# Mutating an antibody Fv against an EthD family reductase

The target was an EthD family reductase from Alkalihalobacterium: MAKLLVVYDQPTNKEGFDAHYFGTHIPLAEKLPNVKSVQANRVLGVQNSDLNPYLVVQIEFDNMEELNQNMGSPQGKELTADGKNLMEFISKPPTIMIVD

The starting Fv, numbered sequentially along each chain: VH: EVQLLESGGDLIQPGGSLRLSCAASGVTISNYMMSWVRQAPGKGLEWVSIILPFGTTSYADSVKGRFTISRDNSKNTLYLQMHSLRAEDTAVYYCARYKFPYSLDVWGKGTTVTVSS VL: DIVMTQSPSFLSASVGDRVTITCRASQGISDRLAWYQQKPGKAPKLLIQAASTLHSGVPSRFSGSGSGTEFTLTISSLQPEDFATYYCQQLRRLPWTFGQGTKVEIK

Co-folded model of the target and the binder:
């Protein structure tokens, strides 16, 4: 099992970010041909950290091969390219981790 | 089948308050961006407000500070609370669902608000 | 705010005519545009999403084209049920905005 864990910090334009993320970005992620799940959770609190995260997203795949194939697909390339549109509403790219 | 049904439109005096409801069936509205759109008599369509998943809201400048969009997930119902109503708020009010790619694909029948002395 | 301008505001046409309605955006909106049909006393009905994708159940005589700032709705052969008002809407940026509408009437 392999997951992309994506963490967005507080946006510079929250309304614009949320509208684009839920109206375009998440639907593009859901078009990935073999994704097991897409989960997005807004951060409600943080303890023991100076970080100011806003949104945590998990995209689950069966394994690393599926992850790589999905992200290299036309749908995956469209999703990655849409990250440029999100940059209008955030000051830095999200933190992206691959986890089990 | 997705259905949206507005209610609560009425005749009201300027300065009054009114709450519109939009009952939804065949869809869980908390999963979607949901919007209010209005149409004054003989005029075009005007976007009024939106509520997103997780509760983020936005408003047209013409209603900002006077109208509040909300939802009750347990009742699967969208609301528009209107205060300080003006004659120019007279319109048919529609609720509508956003559906990717880039459309309002389901509309209710509308409910009529008339603001007149 | 992104201003959407439709032309013409009004046209008179006969059954069987080819009808073309244009919508212009004051800024680039890519393909983030929808077309709606509205008959008197009824809610708007989606025709075209993402500038050119025909919504399920909409007759194939309807088509949409364009990208960026200029968009066109075409009805290839006007039918009696197509006499209505047509609106474009941009969905690129909040506030979402509509064109002022195009009323298509029987000649």
């Amino acid at each position: 099992m392999a997951k992309l864990l994506v963490v967005y910090d507080q946006p510079t334009n929250k309304e614009g970010f949320d509208a684009h993320y839920f109206g375009t970005h998440i639907p593009l992620a859901e078009k990935l041909p073999n994704v097991k799940s897409v989960q997005a959770n807004r951060v409600l609190g943080v303890q023991n950290s100076d970080l100011n995260p806003y949104l945590v997203v998990q995209i689950e795949f069966d394994n690393m091969e599926e992850l790589n194939q999905n992200m290299g697909s036309p749908q995956g390339k469209e999703l990655t390219a849409d990250g440029k549109n999100l940059m209008e509403f955030i000051s830095k790219p999200p933190t992206i981790m691959i986890v089990d | 089948e997705v259905q949206l049904l507005e209610s609560g439109g009425d005749l009201i005096q300027p300065g009054g308050s009114l709450r519109l409801s939009c009952a939804a069936s065949g869809v869980t509205i908390s999963n979607y961006m949901m919007s209010w759109v209005r149409q004054a008599p003989g005029k075009g369509l005007e976007w009024v407000s939106i509520i997103l998943p997780f509760g983020t809201t936005s408003y047209a400048d013409s209603v900002k500070g006077r109208f509040t969009i909300s939802r009750d997930n347990s009742k699967n119902t969208l609301y528009l609370q209107m205060h300080s109503l003006r004659a120019e708020d007279t319109a048919v009010y529609y609720c509508a669902r956003y559906k990717f790619p880039y459309s309002l694909d389901v509309w209710g029948k509308g409910t009529t608000v008339t603001v007149s002395s | 705010d992104i201003v959407m301008t439709q032309s013409p505001s009004f046209l008179s046409a006969s059954v069987g005519d080819r009808v073309t309605i244009t919508c212009r955006a004051s800024q680039g909106i890519s393909d983030r545009l929808a077309w709606y049909q509205q008959k008197p006393g009824k809610a708007p009905k989606l025709l075209i999403q993402a500038a050119s994708t025909l919504h399920s159940g909409v007759p194939s005589r309807f088509s949409g084209s364009g990208s960026g700032t200029e968009f066109t709705l075409t009805i290839s052969s006007l039918q009696p049920e197509d006499f209505a008002t047509y609106y474009c809407q941009q969905l690129r940026r909040l506030p979402w905005t509509f064109g002022q509408g195009t009323k298509v009437e029987i000649k």

Nothing was measured here: all structures and effects on binding were computed.

## The heavy-chain loop beside the target's Phe22

Trial 1 put aspartate in place of heavy Leu52, tryptophan in place of heavy Phe54 and lysine in place of heavy Ser58, and was predicted to weaken binding greatly. No reliable bound structure emerged. In this CDR-H2 loop, Leu52 had rested against the target's Asp18 and Ala19, while Phe54 lay among its Phe22, Ala40, Asn41, Arg42 and Leu55, with a backbone hydrogen bond to Arg42. Ser58 only grazed the target's Glu15. Charge repulsion near Asp18 or crowding by tryptophan could have been responsible.

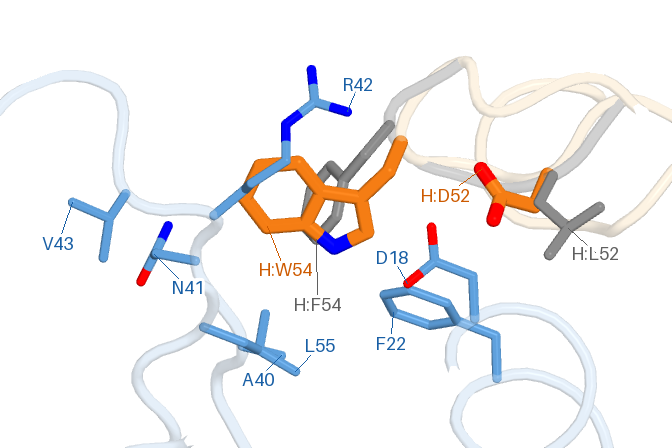
Heavy Trp54 and Asp52 laid onto the earlier pose near the target's Asp18, Phe22 and Arg42, with old side chains gray, new ones orange and target residues blue. Throughout, dashed lines are the polar contacts of just the one model drawn; the text counts only contacts that most of the models share.

With glycine in place of heavy Pro53 and glutamate in place of heavy Phe54, the modelled interaction got much weaker in trial 2. Both original residues had touched the target's Phe22. The variant could not be placed with confidence, but a looser loop and a charge on a nonpolar surface were plausible costs.

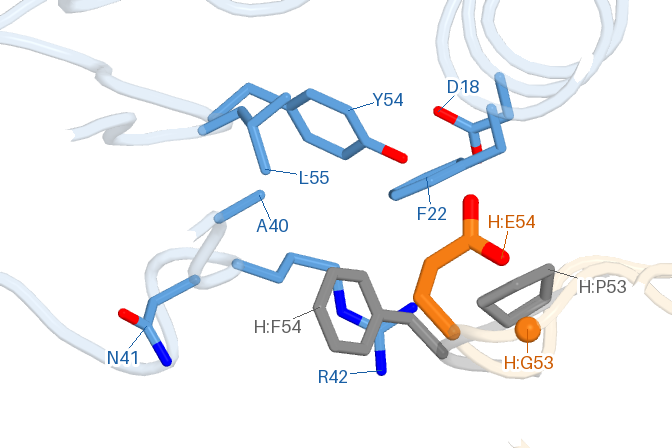
Heavy Glu54 and Gly53 laid onto the earlier pose near the target's Phe22, Arg42 and Leu55.

Trial 3 combined leucine in place of heavy Phe54, serine in place of heavy Thr56 and phenylalanine in place of heavy Tyr98. Predicted binding weakened sharply, leaving no dependable structure. Thr56 had hydrogen-bonded to the target's Lys14 and Asp18, and Tyr98, in CDR-H3, to the backbone of its Gly23. Phenylalanine lacks the hydroxyl for that bond, though any of these mutations might have mattered.

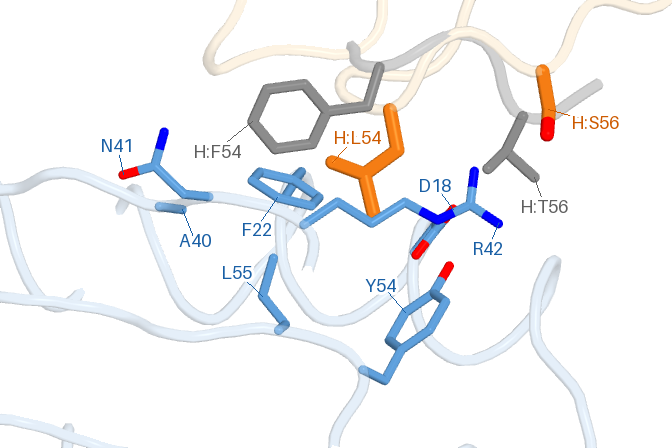
Heavy Leu54 and Ser56 with the target's Asp18, Phe22 and Arg42.

Trial 4, with methionine in place of heavy Phe54, asparagine in place of heavy Tyr98 and serine in place of light Arg93, was also predicted to weaken binding severely. Its position on the target was uncertain. Two aromatic rings were gone, as was the charge that let Arg93, in CDR-L3, pair with the target's Glu88. The starting Fv remained the working design.

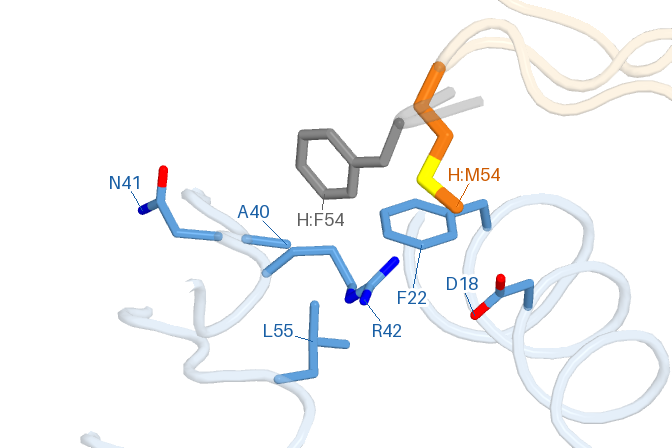
Heavy Met54 among the target's Phe22, Arg42 and Leu55.

## The light chain near the target's His20 and Glu88

Tyrosine in place of light Arg32, in trial 5, was predicted to strengthen binding, and joined the working design. The CDR-L1 arginine had only brushed the target's His20 and Asn85, whereas tyrosine settled against His20. The ring, or simply removal of the charge, may have helped. The gain came despite contacts lost by heavy Met33, Phe54 and Tyr102 with the target's Phe22, Ala40 and Thr24, respectively.

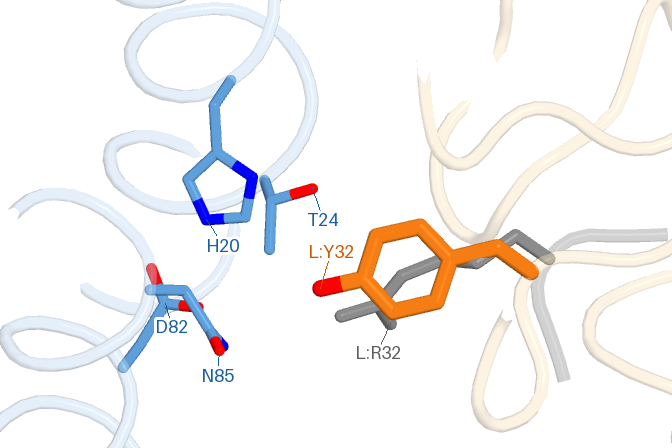
Light Tyr32 beside the target's His20, Thr24 and Asn85.

In trial 6, histidine in place of heavy Thr56 and lysine in place of light Arg93 made the modelled interaction far weaker. No trustworthy complex was found. Thr56 had been sitting against the target's Glu15 and Asp18, hydrogen-bonded to the latter, and histidine may have been too bulky there. Lysine kept the positive charge suited to the target's Glu88, but with a shorter reach.

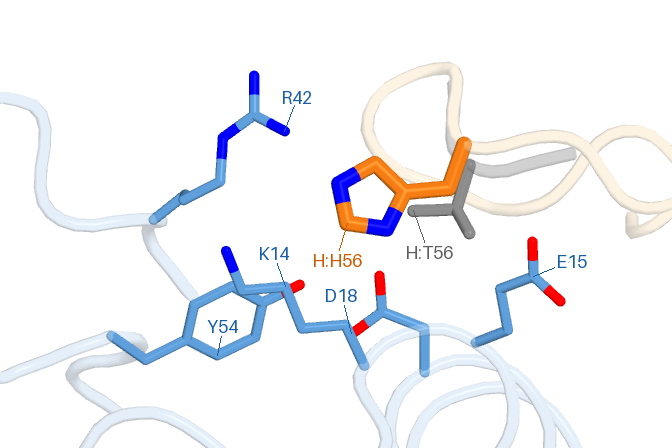
Heavy His56 near the target's Lys14, Glu15 and Asp18.

Trial 7 used glycine in place of heavy Phe54, arginine in place of light Tyr32 and tyrosine in place of light Arg92. It was predicted to weaken binding greatly and gave no settled arrangement. The mutations removed the ring lying against the target's Phe22 and Arg42, undid trial 5, and took away the charge behind another salt bridge to the target's Glu88. Their separate costs were unknown.

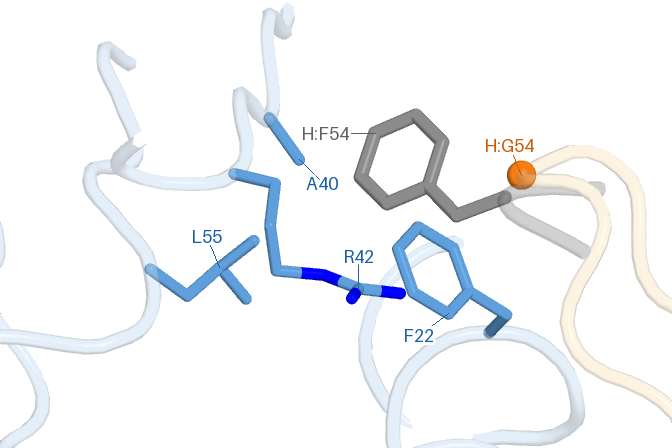
Heavy Gly54 facing the target's Phe22, Ala40, Arg42 and Leu55.

## Heavy positions 52, 54 and 56

Isoleucine in place of heavy Phe54 left the modelled interaction essentially unchanged in trial 8, and was not retained. Like phenylalanine, it touched the target's Phe22 and Arg42 and kept the backbone hydrogen bond to Arg42. Evidently a branched nonpolar side chain could stand in for the ring.

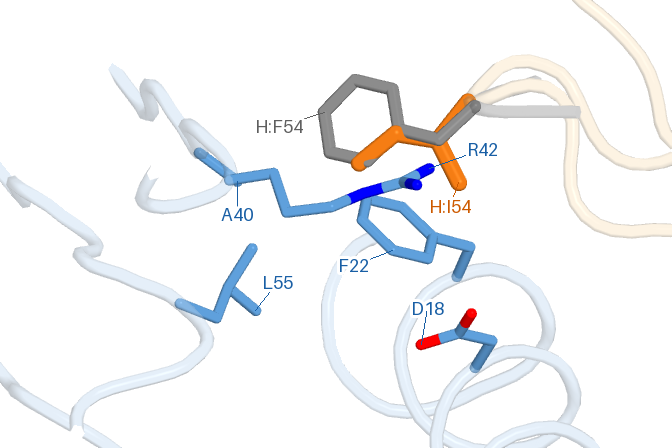
Heavy Ile54 among the target's Phe22, Arg42 and Leu55.

Trial 9 paired phenylalanine in place of heavy Leu52 with isoleucine in place of heavy Phe54, and the modelled interaction got much stronger. Both entered the working design. Phe52 kept leucine's contacts with the target's Asp18 and Ala19 and also reached its Phe22. Ile54 now lay against the target's Phe22 and Leu55, without the backbone bond.

Nearby, heavy Thr56 shifted its packing to the target's Arg42 while keeping its hydrogen bond to Asp18. Heavy Met33 and Tyr102 recovered their lost contacts, and heavy Phe100 slipped off the target's Leu28. Since isoleucine alone had been neutral, the gain probably came from Phe52 covering more nonpolar surface, perhaps with room provided by its smaller neighbour.

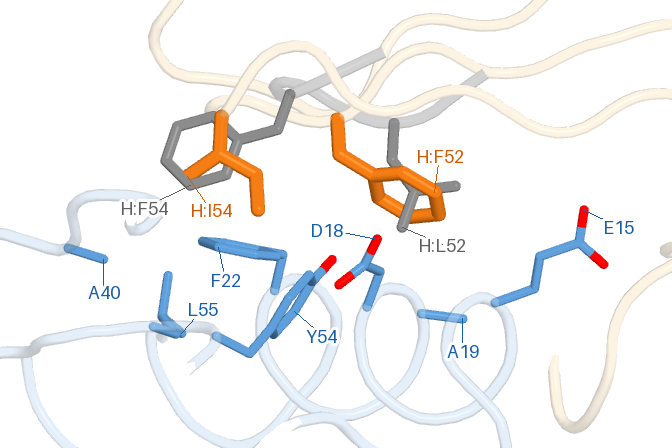
Heavy Phe52 and Ile54 with the target's Asp18, Ala19, Phe22 and Leu55.

Isoleucine in place of heavy Phe52 and aspartate in place of heavy Ile54, in trial 10, were predicted to weaken binding sharply. Ile52 no longer reached the target's Ala19. Asp54 still touched the target's Phe22 and formed a salt bridge with its Arg42, but left Leu55. Heavy Met33 and Pro53 also lost the target's Phe22, and heavy Thr56 moved its hydrogen bond from the target's Asp18 to Arg42. The new charge pair apparently could not repay the lost packing.

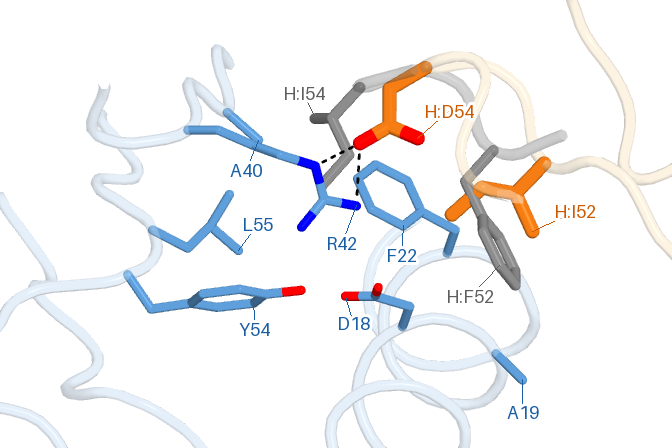
Heavy Asp54 and Ile52 near the target's Ala19, Phe22, Arg42 and Leu55.

Trial 11 put leucine in place of heavy Thr56, and the modelled interaction became far weaker. The variant had no convincing bound position. Leucine is larger than threonine and cannot make its hydrogen bond to the target's Asp18, so this single mutation suggested a need for a compact, polar side chain.

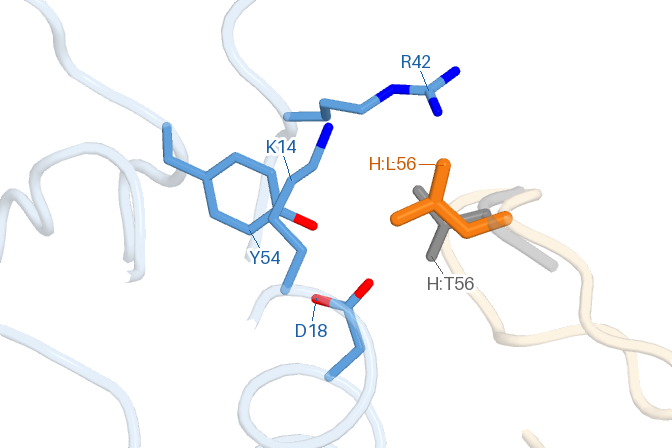
Heavy Leu56 near the target's Lys14, Asp18 and Arg42.

## The CDR3 loops and their neighbours

Tyrosine in place of light Arg93 and phenylalanine in place of light Trp96 made no appreciable difference to predicted binding in trial 12, and were not kept. Tyr93 traded the salt bridge to the target's Glu88 for a hydrogen bond and lay against both Glu88 and Phe89. Phe96 reached the target's Ala19, where tryptophan had made no lasting contact. Light Arg92 gained contacts with the target's His20 and Phe89, while heavy Tyr102 lost its bond to the target's Thr24. The gains and losses seemed to cancel.

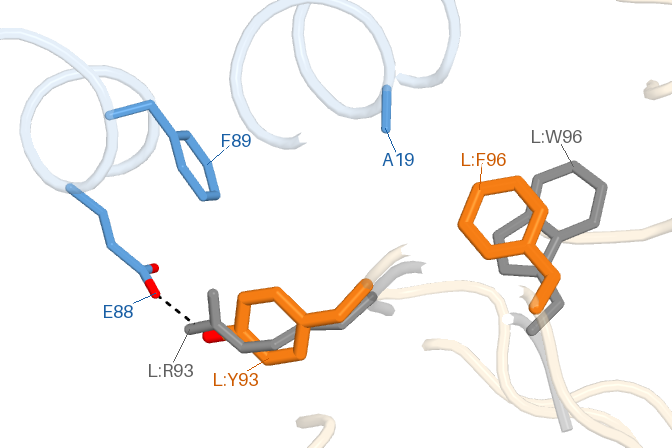
Light Tyr93 and Phe96 with the target's Ala19, Glu88 and Phe89.

Trial 13 placed serine in place of heavy Thr56 and phenylalanine in place of both heavy Tyr98 and Tyr102. The modelled interaction weakened a great deal. Ser56 still hydrogen-bonded to the target's Asp18 but no longer touched its Arg42. The phenylalanines lay against the target's Gly23 and Thr24 without the tyrosines' hydrogen bonds. Those hydroxyls may have anchored CDR-H3, although losing threonine's methyl group could also have contributed.

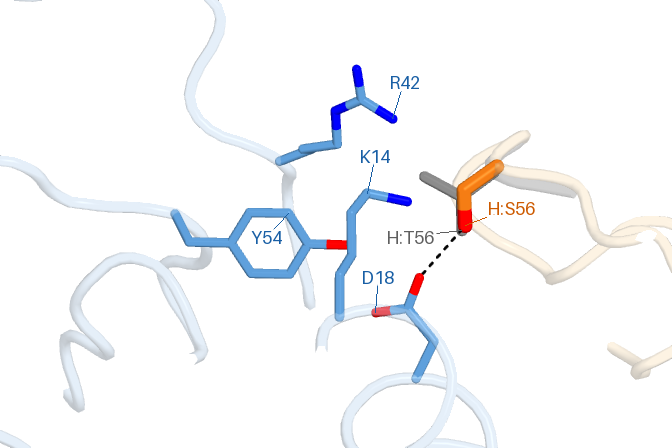
Heavy Ser56 near the target's Lys14, Asp18 and Arg42.

Trial 14 brought glycine in place of heavy Thr56, methionine in place of light Arg93 and isoleucine in place of light Leu94, and was predicted to weaken binding heavily. Neither Gly56 nor Met93 held a steady contact, so their predecessors' links to the target's Asp18, Arg42 and Glu88 disappeared. Ile94 touched the target's Glu15 instead of Ala19, and heavy Tyr102 lost its hydrogen bond. The missing polar contacts offered a likely explanation.

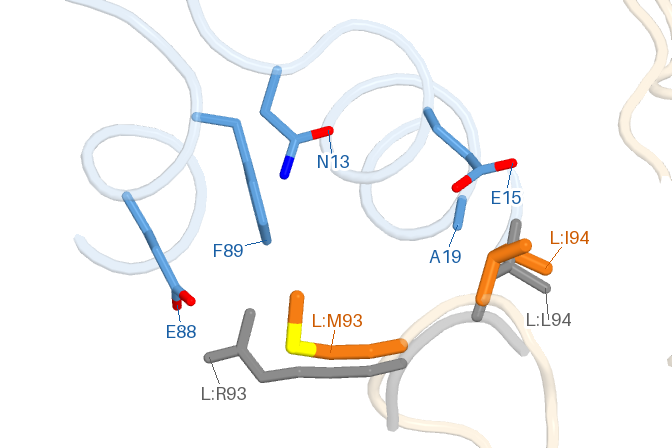
Light Ile94 and Met93 near the target's Glu15, Ala19 and Glu88.

With alanine in place of light Tyr32, tyrosine in place of light Arg93 and phenylalanine in place of light Trp96, the modelled interaction got stronger in trial 15. All three were carried into the working design. Tyr93 again hydrogen-bonded to the target's Glu88 and lay against Glu88 and Phe89, while Phe96 only skimmed its Ala19. Heavy Phe100 regained the target's Leu28.

Alanine was the only difference from trial 12, so it tipped the balance in this setting. Yet it made no stable contact, and Tyr32 had by then only grazed the target's His20 and Thr24. Its contacts did not explain the gain; removing bulk perhaps let neighbouring loops settle.

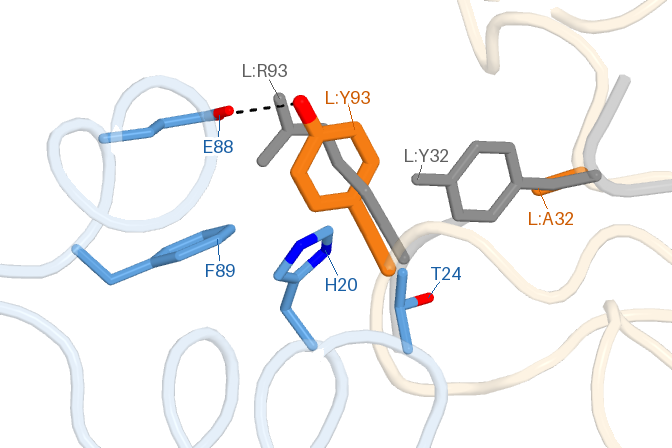
Light Tyr93 and Ala32 with the target's His20, Thr24, Glu88 and Phe89.

Proline in place of heavy Tyr102 and arginine in place of light Tyr93 were predicted to weaken binding in trial 16. Proline lost the hydrogen bond to the target's Thr24 and made no lasting contact. Arginine restored the salt bridge to the target's Glu88 but gave up the ring's contact with Phe89. Either mutation could have caused the decline.

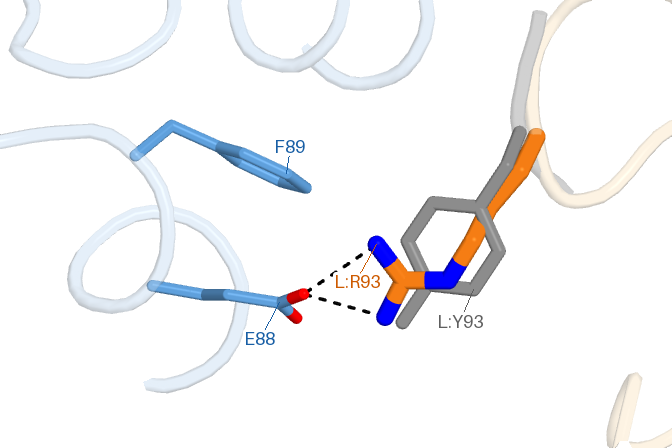
Light Arg93 beside the target's Glu88 and Phe89.

In trial 17, asparagine in place of heavy Phe52, glycine in place of heavy Phe100 and histidine in place of light Arg92 left the modelled interaction much weaker. The complex could not be modelled reliably. Phe52 had covered the target's Asp18, Ala19 and Phe22, Phe100 its Thr24, Pro27 and Leu28, and Arg92 had paired with its Glu88. Losing both rings and the charge probably undermined several parts of the interface at once.

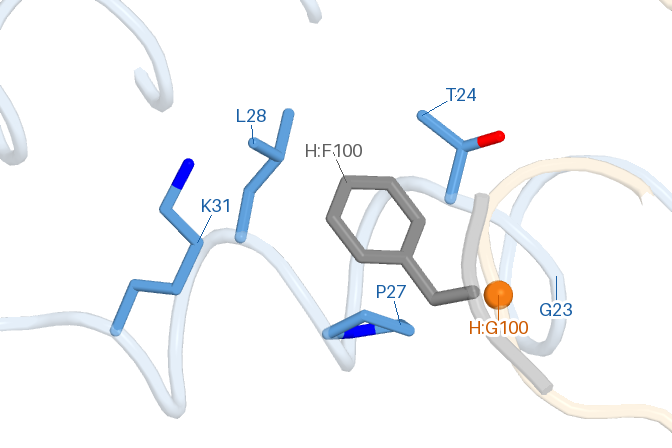
Heavy Gly100 laid onto the earlier pose near the target's Thr24, Pro27 and Leu28.

Trial 18 combined alanine in place of heavy Ser58, tyrosine in place of light Leu91 and arginine in place of light Tyr93, and was predicted to weaken binding greatly. No binding arrangement could be trusted. Ser58 had come to hydrogen-bond with the target's Glu15, which alanine's side chain cannot do. Leu91 had no regular target contact, so a ring there may have disturbed the Fv itself, while Tyr93's contact with the target's Phe89 was again put at risk.

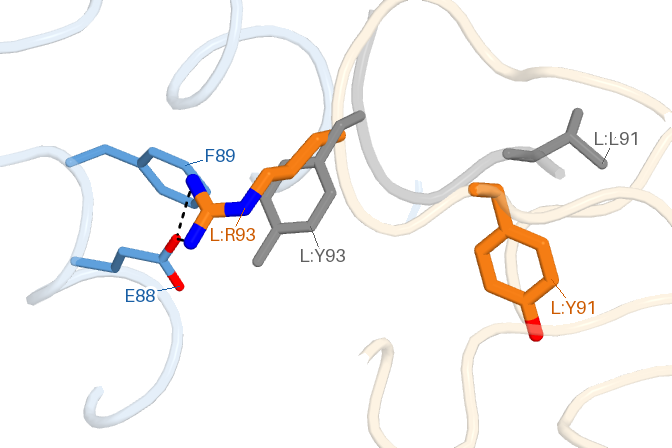
Light Arg93 and Tyr91 with the target's Glu88 and Phe89.

## The whole interface

The best design was that of trial 15, carrying heavy Phe52 and Ile54 and light Ala32, Tyr93 and Phe96. Its interface was modelled with confidence, and it was predicted to bind far more strongly than the starting Fv.

Its sequence was: VH: EVQLLESGGDLIQPGGSLRLSCAASGVTISNYMMSWVRQAPGKGLEWVSIIFPIGTTSYADSVKGRFTISRDNSKNTLYLQMHSLRAEDTAVYYCARYKFPYSLDVWGKGTTVTVSS VL: DIVMTQSPSFLSASVGDRVTITCRASQGISDALAWYQQKPGKAPKLLIQAASTLHSGVPSRFSGSGSGTEFTLTISSLQPEDFATYYCQQLRYLPFTFGQGTKVEIK

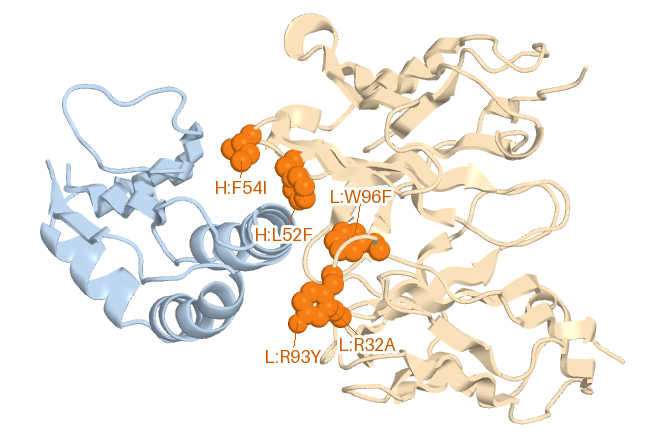
The final complex, with the target pale blue, the Fv pale orange and the side chains that differ from the start as orange spheres.

The predictions favored nonpolar cover around the target's Phe22, supplied by heavy Met33, Pro53, an aromatic ring at heavy 52 and isoleucine at heavy 54. Heavy Phe100 covered the target's Pro27 and Leu28, and light Leu94 its Ala19.

Around these, they favored keeping hydroxyl groups: heavy Thr56 for the target's Asp18, heavy Ser58 for its Glu15, and heavy Tyr98 and Tyr102 for its Gly23 backbone and Thr24. Only Thr56 among these was tested alone. The target's Glu88 and Phe89 suited arginine at light 92 and tyrosine at light 93, in a design with a small residue at light 32.

The predictions argued against replacing heavy Thr56, especially with leucine. With less certainty, because the mutations came in groups, they also argued against acidic residues at heavy 52 or 54 and against stripping the rings or hydroxyls from CDR-H3.